The target is a transcriptional repressor from Syntrophomonadaceae.

Target sequence: MGANHLDARNWDQAIRKLGKKATPQRKAILTALSQQDKPATVDEIFIEVREHQKTSLSTVYRNLELLFSQGLINKQGFPGEKARYSLKRDTHEHTLVCIDCRKIVAITGCPLESYAVEIGLRENFVVLDHRMEMYGYCQKCSQIRGRVSD

Starting minibinder: MTYEEFMKEVEEKGAEVYLAALKRYKKDKKYFSEELREIIKADAKEVLERGDYDDDEEEFIRLVKEVLN

Backbone model:
């Protein structure tokens, strides 16, 4: 039904469809990500996972890398900043990133799905995925820049 | 190598750093700080006890077992 809730059984099925084991660490990481309003750093994920089971930063990193490589989570970040992770949703999501304050906004609804199919047909590719990151200024930072440049 | 240095390398290079650490653990324990050695052992123990690996990760599983042996 209706609510786009994730639970442990849904993650089990998603992980197993990829031919991977639904280990306690992998499920705990996905649970931690599902509880975040916005992309989270490894440290933030680690703190949340540690509340429920033994773990370490290295273990969290290893499993995050696996989940990212398997397409279950997104990874975002600026150079010189820690990477941030979020769940990949049924809806295709992209990001807006503020260059100044580094606010990250996940964008739902992608108009490029049919274009990706079209390009795949034109170039004789099987397109498996695509990714879009847009950079600019959030409202607060844009207003500040307008005042300074004036 | 301290724990902080290890985590910085993991952040920069990814999980291959962890695998490299497992390979080096038995032959050069003094390279790692005492804190990091305990963390590596604790990670290895949790991996085996919880089955936190895929069956096709044969080298990883072997190295994890060697750390605990």

Structures and outcomes alike are computed rather than measured, with each ranking reflecting how a prediction model judges that variant's interface.

## Mutant 1: Glu11Ser

Glu11Ser, in the binder's first helix, ranks about the same as the starting design, which remains the baseline. Glutamate lies against the target's Tyr61 and Lys82, while the much shorter serine only grazes those two and Ala83. Giving up both reach and charge has no clear cost, so this contact probably contributes little.

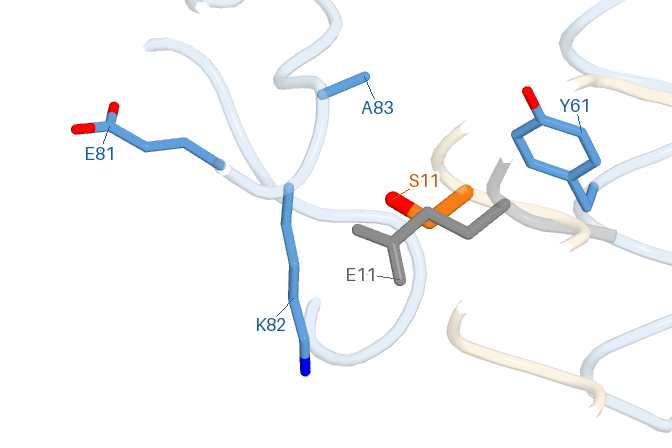
Glu11Ser near the target's Tyr61, Glu81, Lys82 and Ala83, with the old side chain in gray, the new one in orange and target residues in blue. In every panel, a dashed line is a polar contact in that particular model; only those that persist from model to model count as bonds in the text.

## Mutant 2: Ala15Gln

With Ala15Gln in the second helix, the ranking holds steady. Alanine sits against the target's Arg62 and Glu65, and glutamine keeps only the Arg62 contact. The binder's Asp55 also loses its salt bridge to the target's Lys21. A longer, polar side chain is tolerated here, but the baseline keeps alanine.

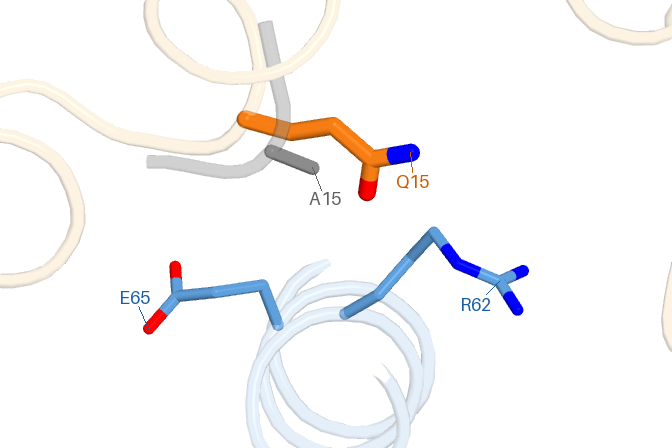
Ala15Gln beside the target's Arg62 and Glu65.

## Mutant 3: Asp43Glu

Asp43Glu, in the third helix, ranks level with the baseline and is not kept. Aspartate hydrogen-bonds to the target's Ser56, Ser58 and Thr59, a cluster of hydroxyls well suited to a carboxylate. Glutamate, one carbon longer, gives up Thr59 but still bonds to both serines and rests against them. Elsewhere, the binder's Glu11 gains a backbone hydrogen bond with the target's Tyr61.

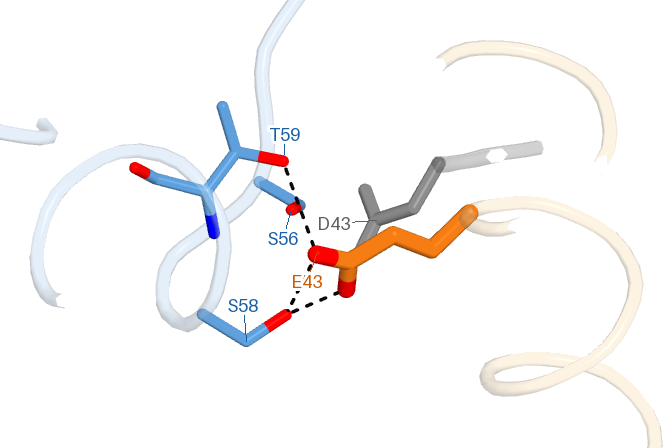
Asp43Glu with the target's Ser56, Ser58 and Thr59.

## Mutant 4: Asp54Glu

The loop change Asp54Glu makes no real difference to the ranking, so aspartate stays. Both acids lie against the target's Lys20 and form a salt bridge with its Arg26, but glutamate loses the hydrogen bond to the backbone of Lys21. That bond appears dispensable, although new contacts from the binder's Val10 and Asp43 could be making up for it.

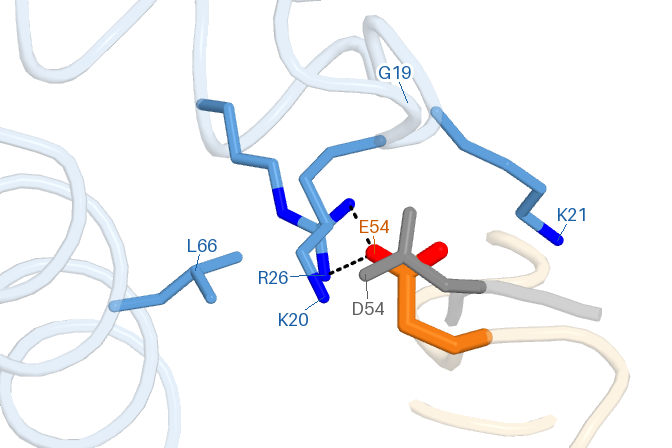
Asp54Glu among the target's Gly19, Lys20, Lys21, Arg26 and Leu66.

## Mutant 5: Glu11Gln

Glu11Gln neither rises nor falls in rank, and the baseline stands. The neutral amide gives up glutamate's close fit against the target's Tyr61 and Lys82, leaving a backbone hydrogen bond with Tyr61. Together with the serine result, this suggests that position 11 needs no negative charge, even with a target lysine next door.

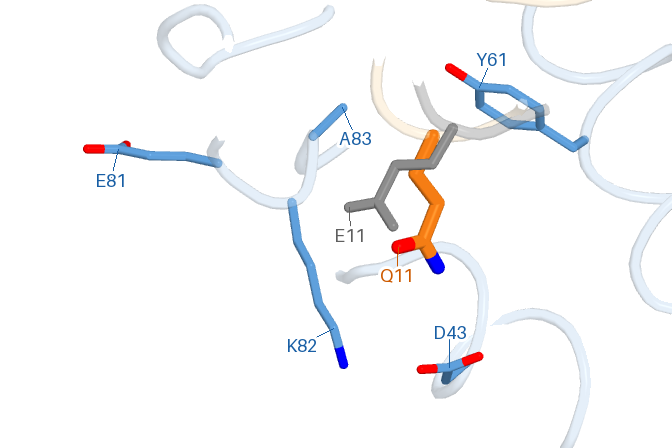
Glu11Gln near the target's Asp43, Tyr61, Glu81, Lys82 and Ala83.

## Mutant 6: Glu46Asp

Shortening an acid in the third helix, Glu46Asp, leaves the ranking where it was. Glutamate only brushes the target's Lys54, and aspartate makes an equally faint contact with Ser56. One marginal contact replaces another, and the change is dropped.

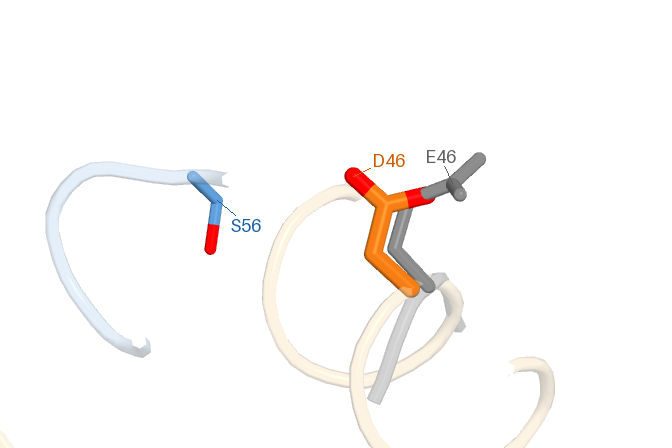
Glu46Asp near the target's Ser56, with the old binder laid onto the new pose.

## Mutant 7: Asp54Gln

Asp54Gln ranks worse and is discarded. Aspartate meets a strongly basic patch of the target, touching Lys20, bonding to the Lys21 backbone and pairing with Arg26. With glutamine, the model cannot place the binder reliably, so there are no new contacts to interpret. Glutamate is nearly the same size as glutamine and is tolerated here, which points to the lost negative charge as the likely cause.

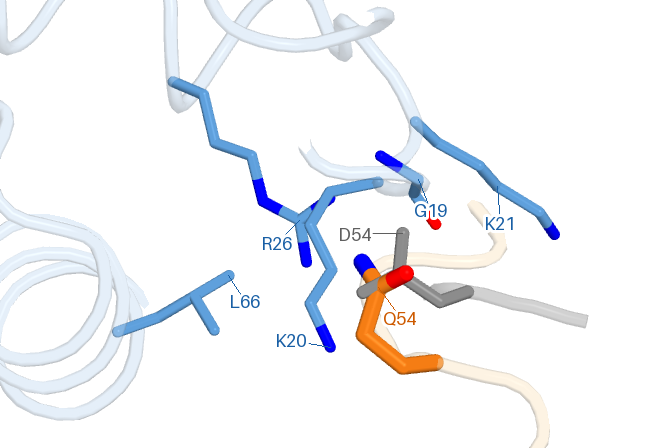
Asp54Gln with the target's Gly19, Lys20, Lys21, Arg26 and Leu66.

## Mutant 8: Arg24Glu

The charge reversal Arg24Glu, in the second helix, ranks much like the baseline and is not carried forward. Neither side chain makes a consistent contact with the target. Charge seems to matter where it has a partner, as at position 54, and little at a site like this.

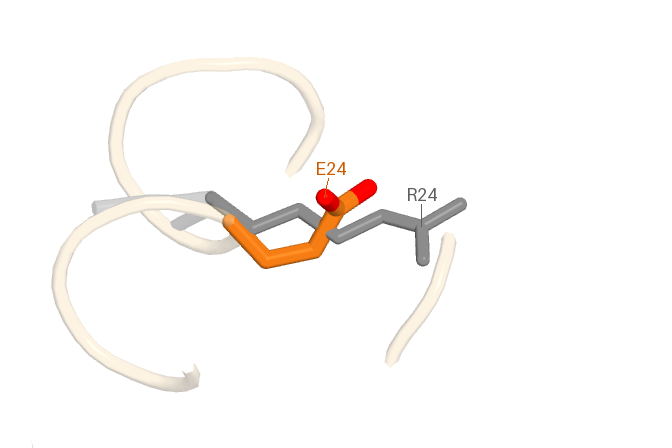
Arg24Glu, with the old binder laid onto the new pose and no target residue close enough to draw.

## Mutant 9: Ala15Val

For Ala15Val, the ranking is essentially unchanged. The branched valine loses alanine's contacts with the target's Arg62 and Glu65 and only skims Tyr61, while the binder's Val10 gains a backbone hydrogen bond with that tyrosine. Neither polar nor hydrophobic bulk has helped at position 15, so alanine remains.

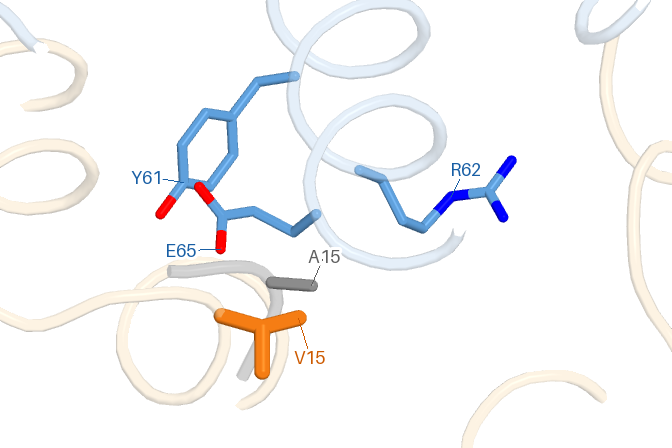
Ala15Val beside the target's Tyr61, Arg62 and Glu65.

## Mutant 10: Ile39Leu

Ile39Leu, in the third helix, ranks on a par with the baseline. The two side chains are hydrophobic isomers, and neither stays in touch with the target, so the interface has little reason to respond. The starting design is still the baseline.

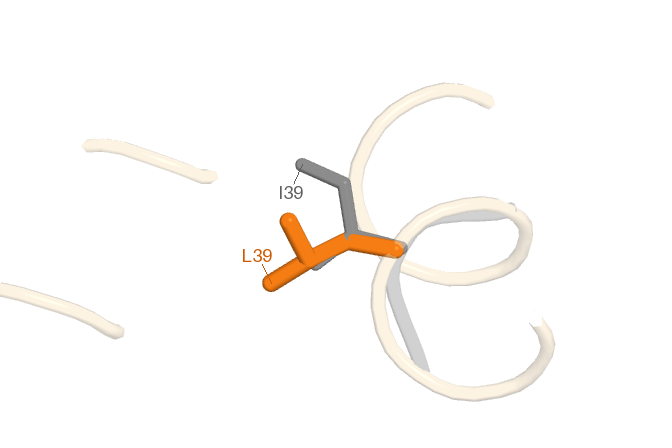
Ile39Leu, with the old binder laid onto the new pose and no target residue within drawing range.

## Mutant 11: Phe60Tyr

Phe60Tyr, in the fourth helix, ranks far better and becomes the baseline. Phenylalanine rests against the target's Arg62. Tyrosine preserves that contact and adds a hydroxyl, which hydrogen-bonds to the target's Ser58. The ring can thus tie together two residues on one target helix, a plausible source of the gain.

The surroundings adjust too. The binder's Asp43 gains a bond to the backbone of target Ser58, its Glu46 forms a salt bridge with the target's Arg50, and its own Arg50 settles against target Gln25. Meanwhile, binder Met7 leaves target Leu57, and binder Asp52 loses its contact with target Gln25 and its backbone bond with Arg62. The benefit may therefore extend beyond the one new bond at position 60.

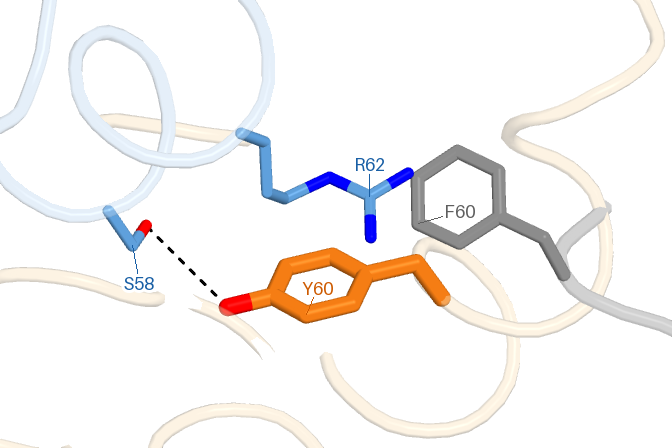
Phe60Tyr with the target's Ser58 and Arg62.

## Mutant 12: Tyr18Phe

The opposite swap in the second helix, Tyr18Phe, ranks better and is carried forward alongside Tyr60. In the baseline, Tyr18 lies against the target's Ser58 and Tyr61 with no hydrogen bond to the target. Phenylalanine keeps both contacts and adds Leu57. The binder's Ala15 also gains contact with target Glu65, while its Glu11 loses a hydrogen bond to Tyr61.

A plain ring probably suits this partly hydrophobic surface because it avoids confining a hydroxyl that has no partner. The same group can thus help at one position and hinder at another.

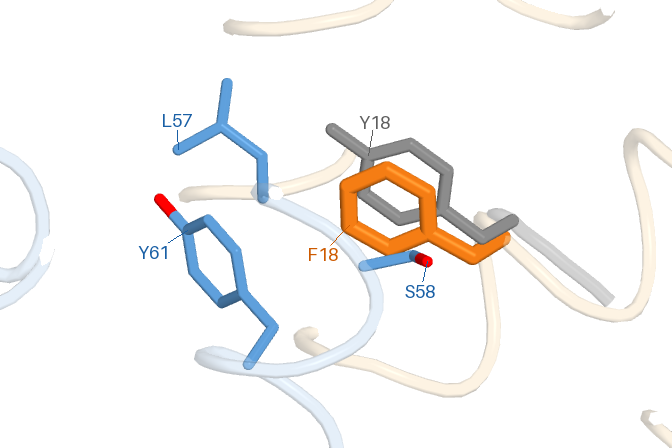
Tyr18Phe against the target's Leu57, Ser58 and Tyr61.

## Mutant 13: Val47His

With Val47His in the third helix, the design ranks far worse, and the change is rejected. Valine lightly touches the target's Ser56, Ser58, Thr59 and Arg62. Histidine hydrogen-bonds to Ser58 and Thr59, and the binder's Met7 and Glu11 gain contacts as well.

However, three established interactions disappear: binder Asp43 with target Ser56, binder Asp54 with the target's Lys21 backbone, and binder Ala15 with target Glu65. The larger ring likely crowds the hydroxyl cluster that Asp43 already serves, so its new bonds come at too high a price.

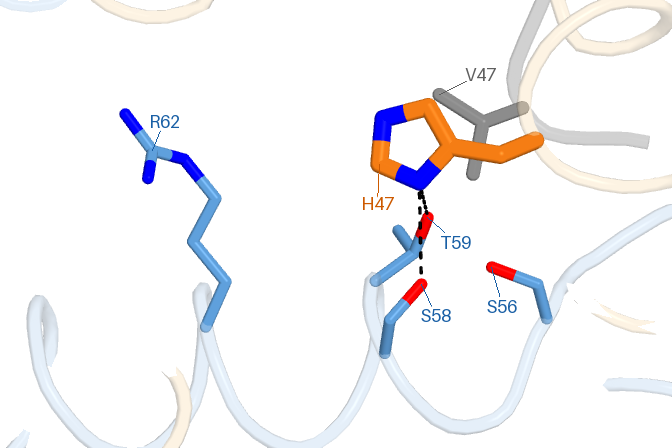
Val47His among the target's Ser56, Ser58, Thr59 and Arg62.

## Mutant 14: Arg50Met

Arg50Met, also in the third helix, ranks about even with the baseline, which keeps arginine. The binder's arginine touches the target's Gln25 and hydrogen-bonds to Thr59, but sits close to the like-charged Arg62. Methionine gives up the bond, removes the charge and lies along the target's Gln25, Lys54, Thr55 and Thr59, while binder Met7 regains target Leu57. The gains and the loss may simply cancel.

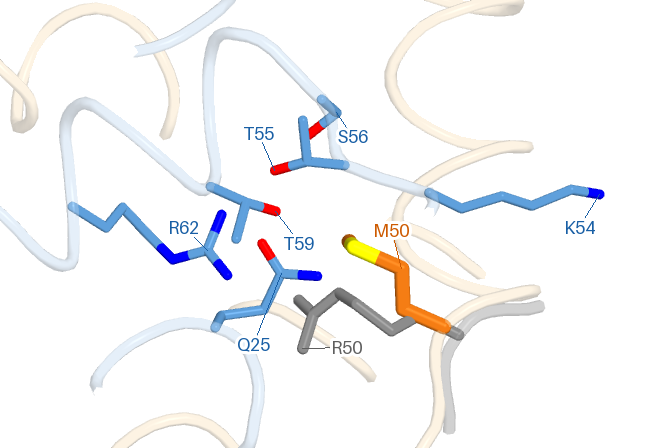
Arg50Met with the target's Gln25, Lys54, Thr55, Ser56, Thr59 and Arg62.

## Mutant 15: Glu57Trp

The ranking turns worse with Glu57Trp in the fourth helix, so glutamate stays. It forms a salt bridge with the target's Arg62, whereas tryptophan merely leans against that arginine. The binder also loses the Ala15 contact with target Glu65 and the Asp54 bond to the target's Lys21 backbone. New bonds from binder Glu11 and relief of the charge clash at binder Arg50 do not compensate. An opposite charge seems to suit this spot better than a large ring.

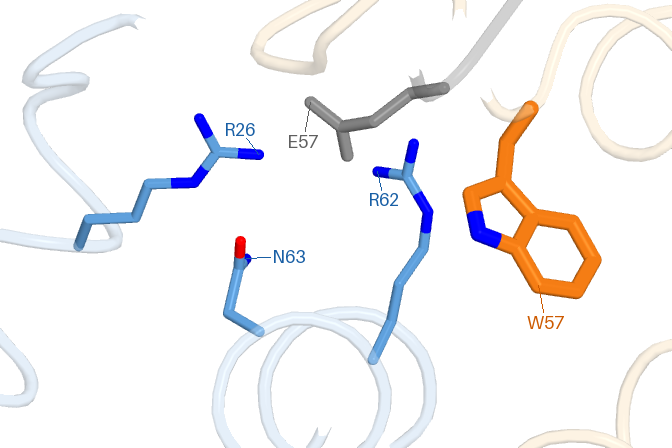
Glu57Trp near the target's Arg26, Arg62 and Asn63.

## Mutant 16: Phe18His

Phe18His ranks far worse and is set aside. Phenylalanine covers the target's Leu57, Ser58 and Tyr61, but histidine only grazes Arg62, and the whole binder shifts. Its Ala15 comes away from target Tyr61 and Arg62, and its Asp43 loses the bond to the Ser58 backbone, despite new contacts from binder Met7, Glu46 and Gly51.

At position 18, phenylalanine leads tyrosine, and histidine falls well short of phenylalanine. This suggests that aromaticity alone is insufficient, and that a hydrophobic ring helps seat the binder.

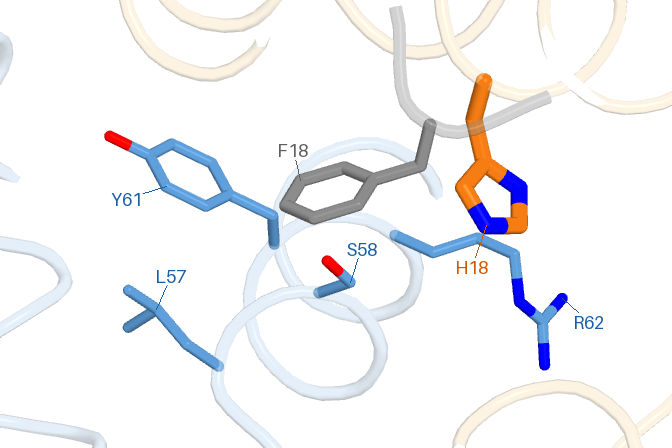
Phe18His with the target's Leu57, Ser58, Tyr61 and Arg62.

## Mutant 17: Asp43Glu

Tried on the baseline carrying Phe18 and Tyr60, Asp43Glu again brings no clear movement in rank. Both acids hydrogen-bond to the target's Ser56 and Ser58 and to the backbone of Leu57 and Ser58. Glutamate also rests against Ser56, and the binder's Asp52 picks up a bond to target Gln25. Either length appears able to deliver the carboxylate, and aspartate is retained.

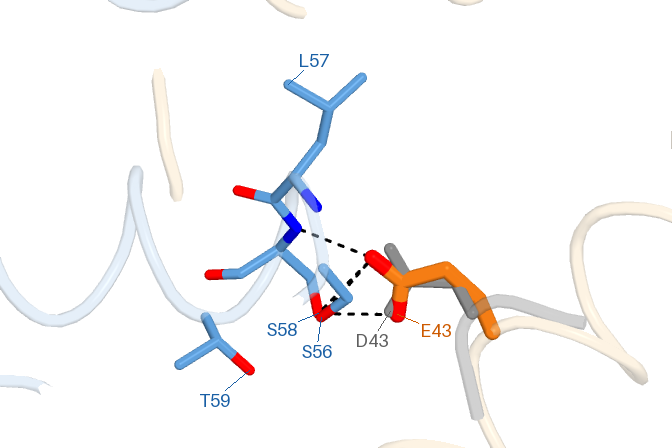
Asp43Glu beside the target's Ser56, Leu57, Ser58 and Thr59.

## Mutant 18: Val10Ile

Val10Ile, in the first helix, ranks worse and is not adopted. Both side chains sit against the target's Tyr61, and the binder's Glu11 even gains hydrogen bonds to Tyr61 and the Ala83 backbone. The contacts do not explain the drop. Those same Glu11 bonds appear with Val47His and Glu57Trp, so they are a poor sign of progress.

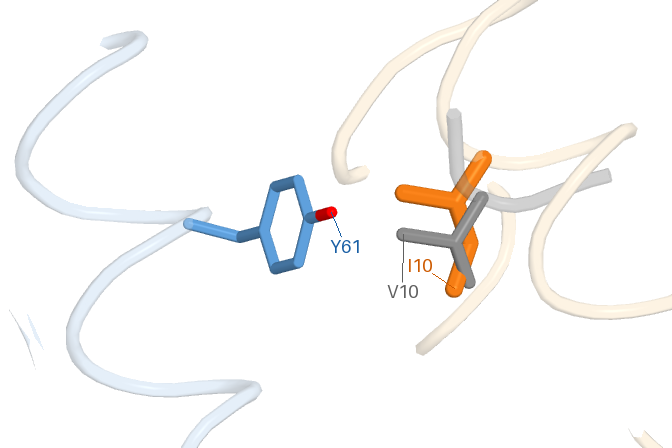
Val10Ile against the target's Tyr61.

## The best design and what the target wants

The best design carries two changes, Phe60Tyr and Tyr18Phe. It ranks far better than the start, and its interface is predicted with confidence.

Final sequence: MTYEEFMKEVEEKGAEVFLAALKRYKKDKKYFSEELREIIKADAKEVLERGDYDDDEEEYIRLVKEVLN

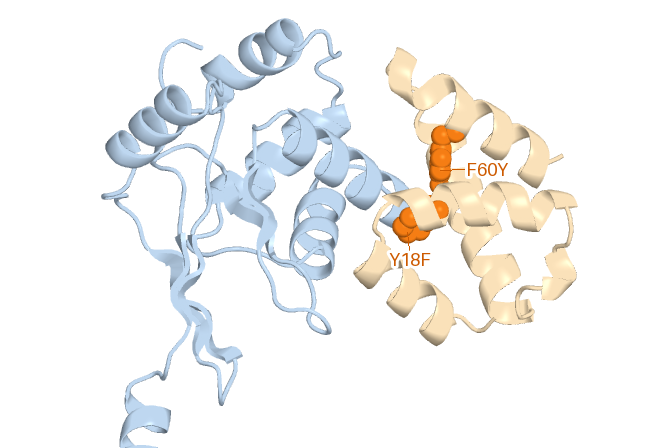
The whole final complex, with the target in pale blue, the binder in pale orange and the side chains that differ from the start as orange spheres.

The predictions favor a binder built around the target helix bearing Leu57, Ser58, Tyr61 and Arg62, with two different rings against it. Binder position 18 prefers hydrophobic phenylalanine, facing Leu57 and Tyr61. Position 60 prefers tyrosine, which can lie against Arg62 while bonding to Ser58.

Acidic side chains complete the modelled interface. Binder position 54 takes aspartate or glutamate to pair with the target's Arg26, and Glu57 pairs with the target's Arg62. Either acid serves at position 43, beside the target's Ser56 and Ser58, though no neutral residue was tried there. The binder's Glu49 and Asp56 also form salt bridges, but their importance is untested.

Positions 11, 15 and 50 tolerate quite different side chains, and the changes tried at 24, 39 and 46 matter little. The predictions argue against histidine at 18 or 47, a neutral amide at 54, tryptophan in place of the acid at 57, and enlarging Val10 to isoleucine. Above all, they favor matching each polar group to a partner on the target without disturbing the contacts already in place.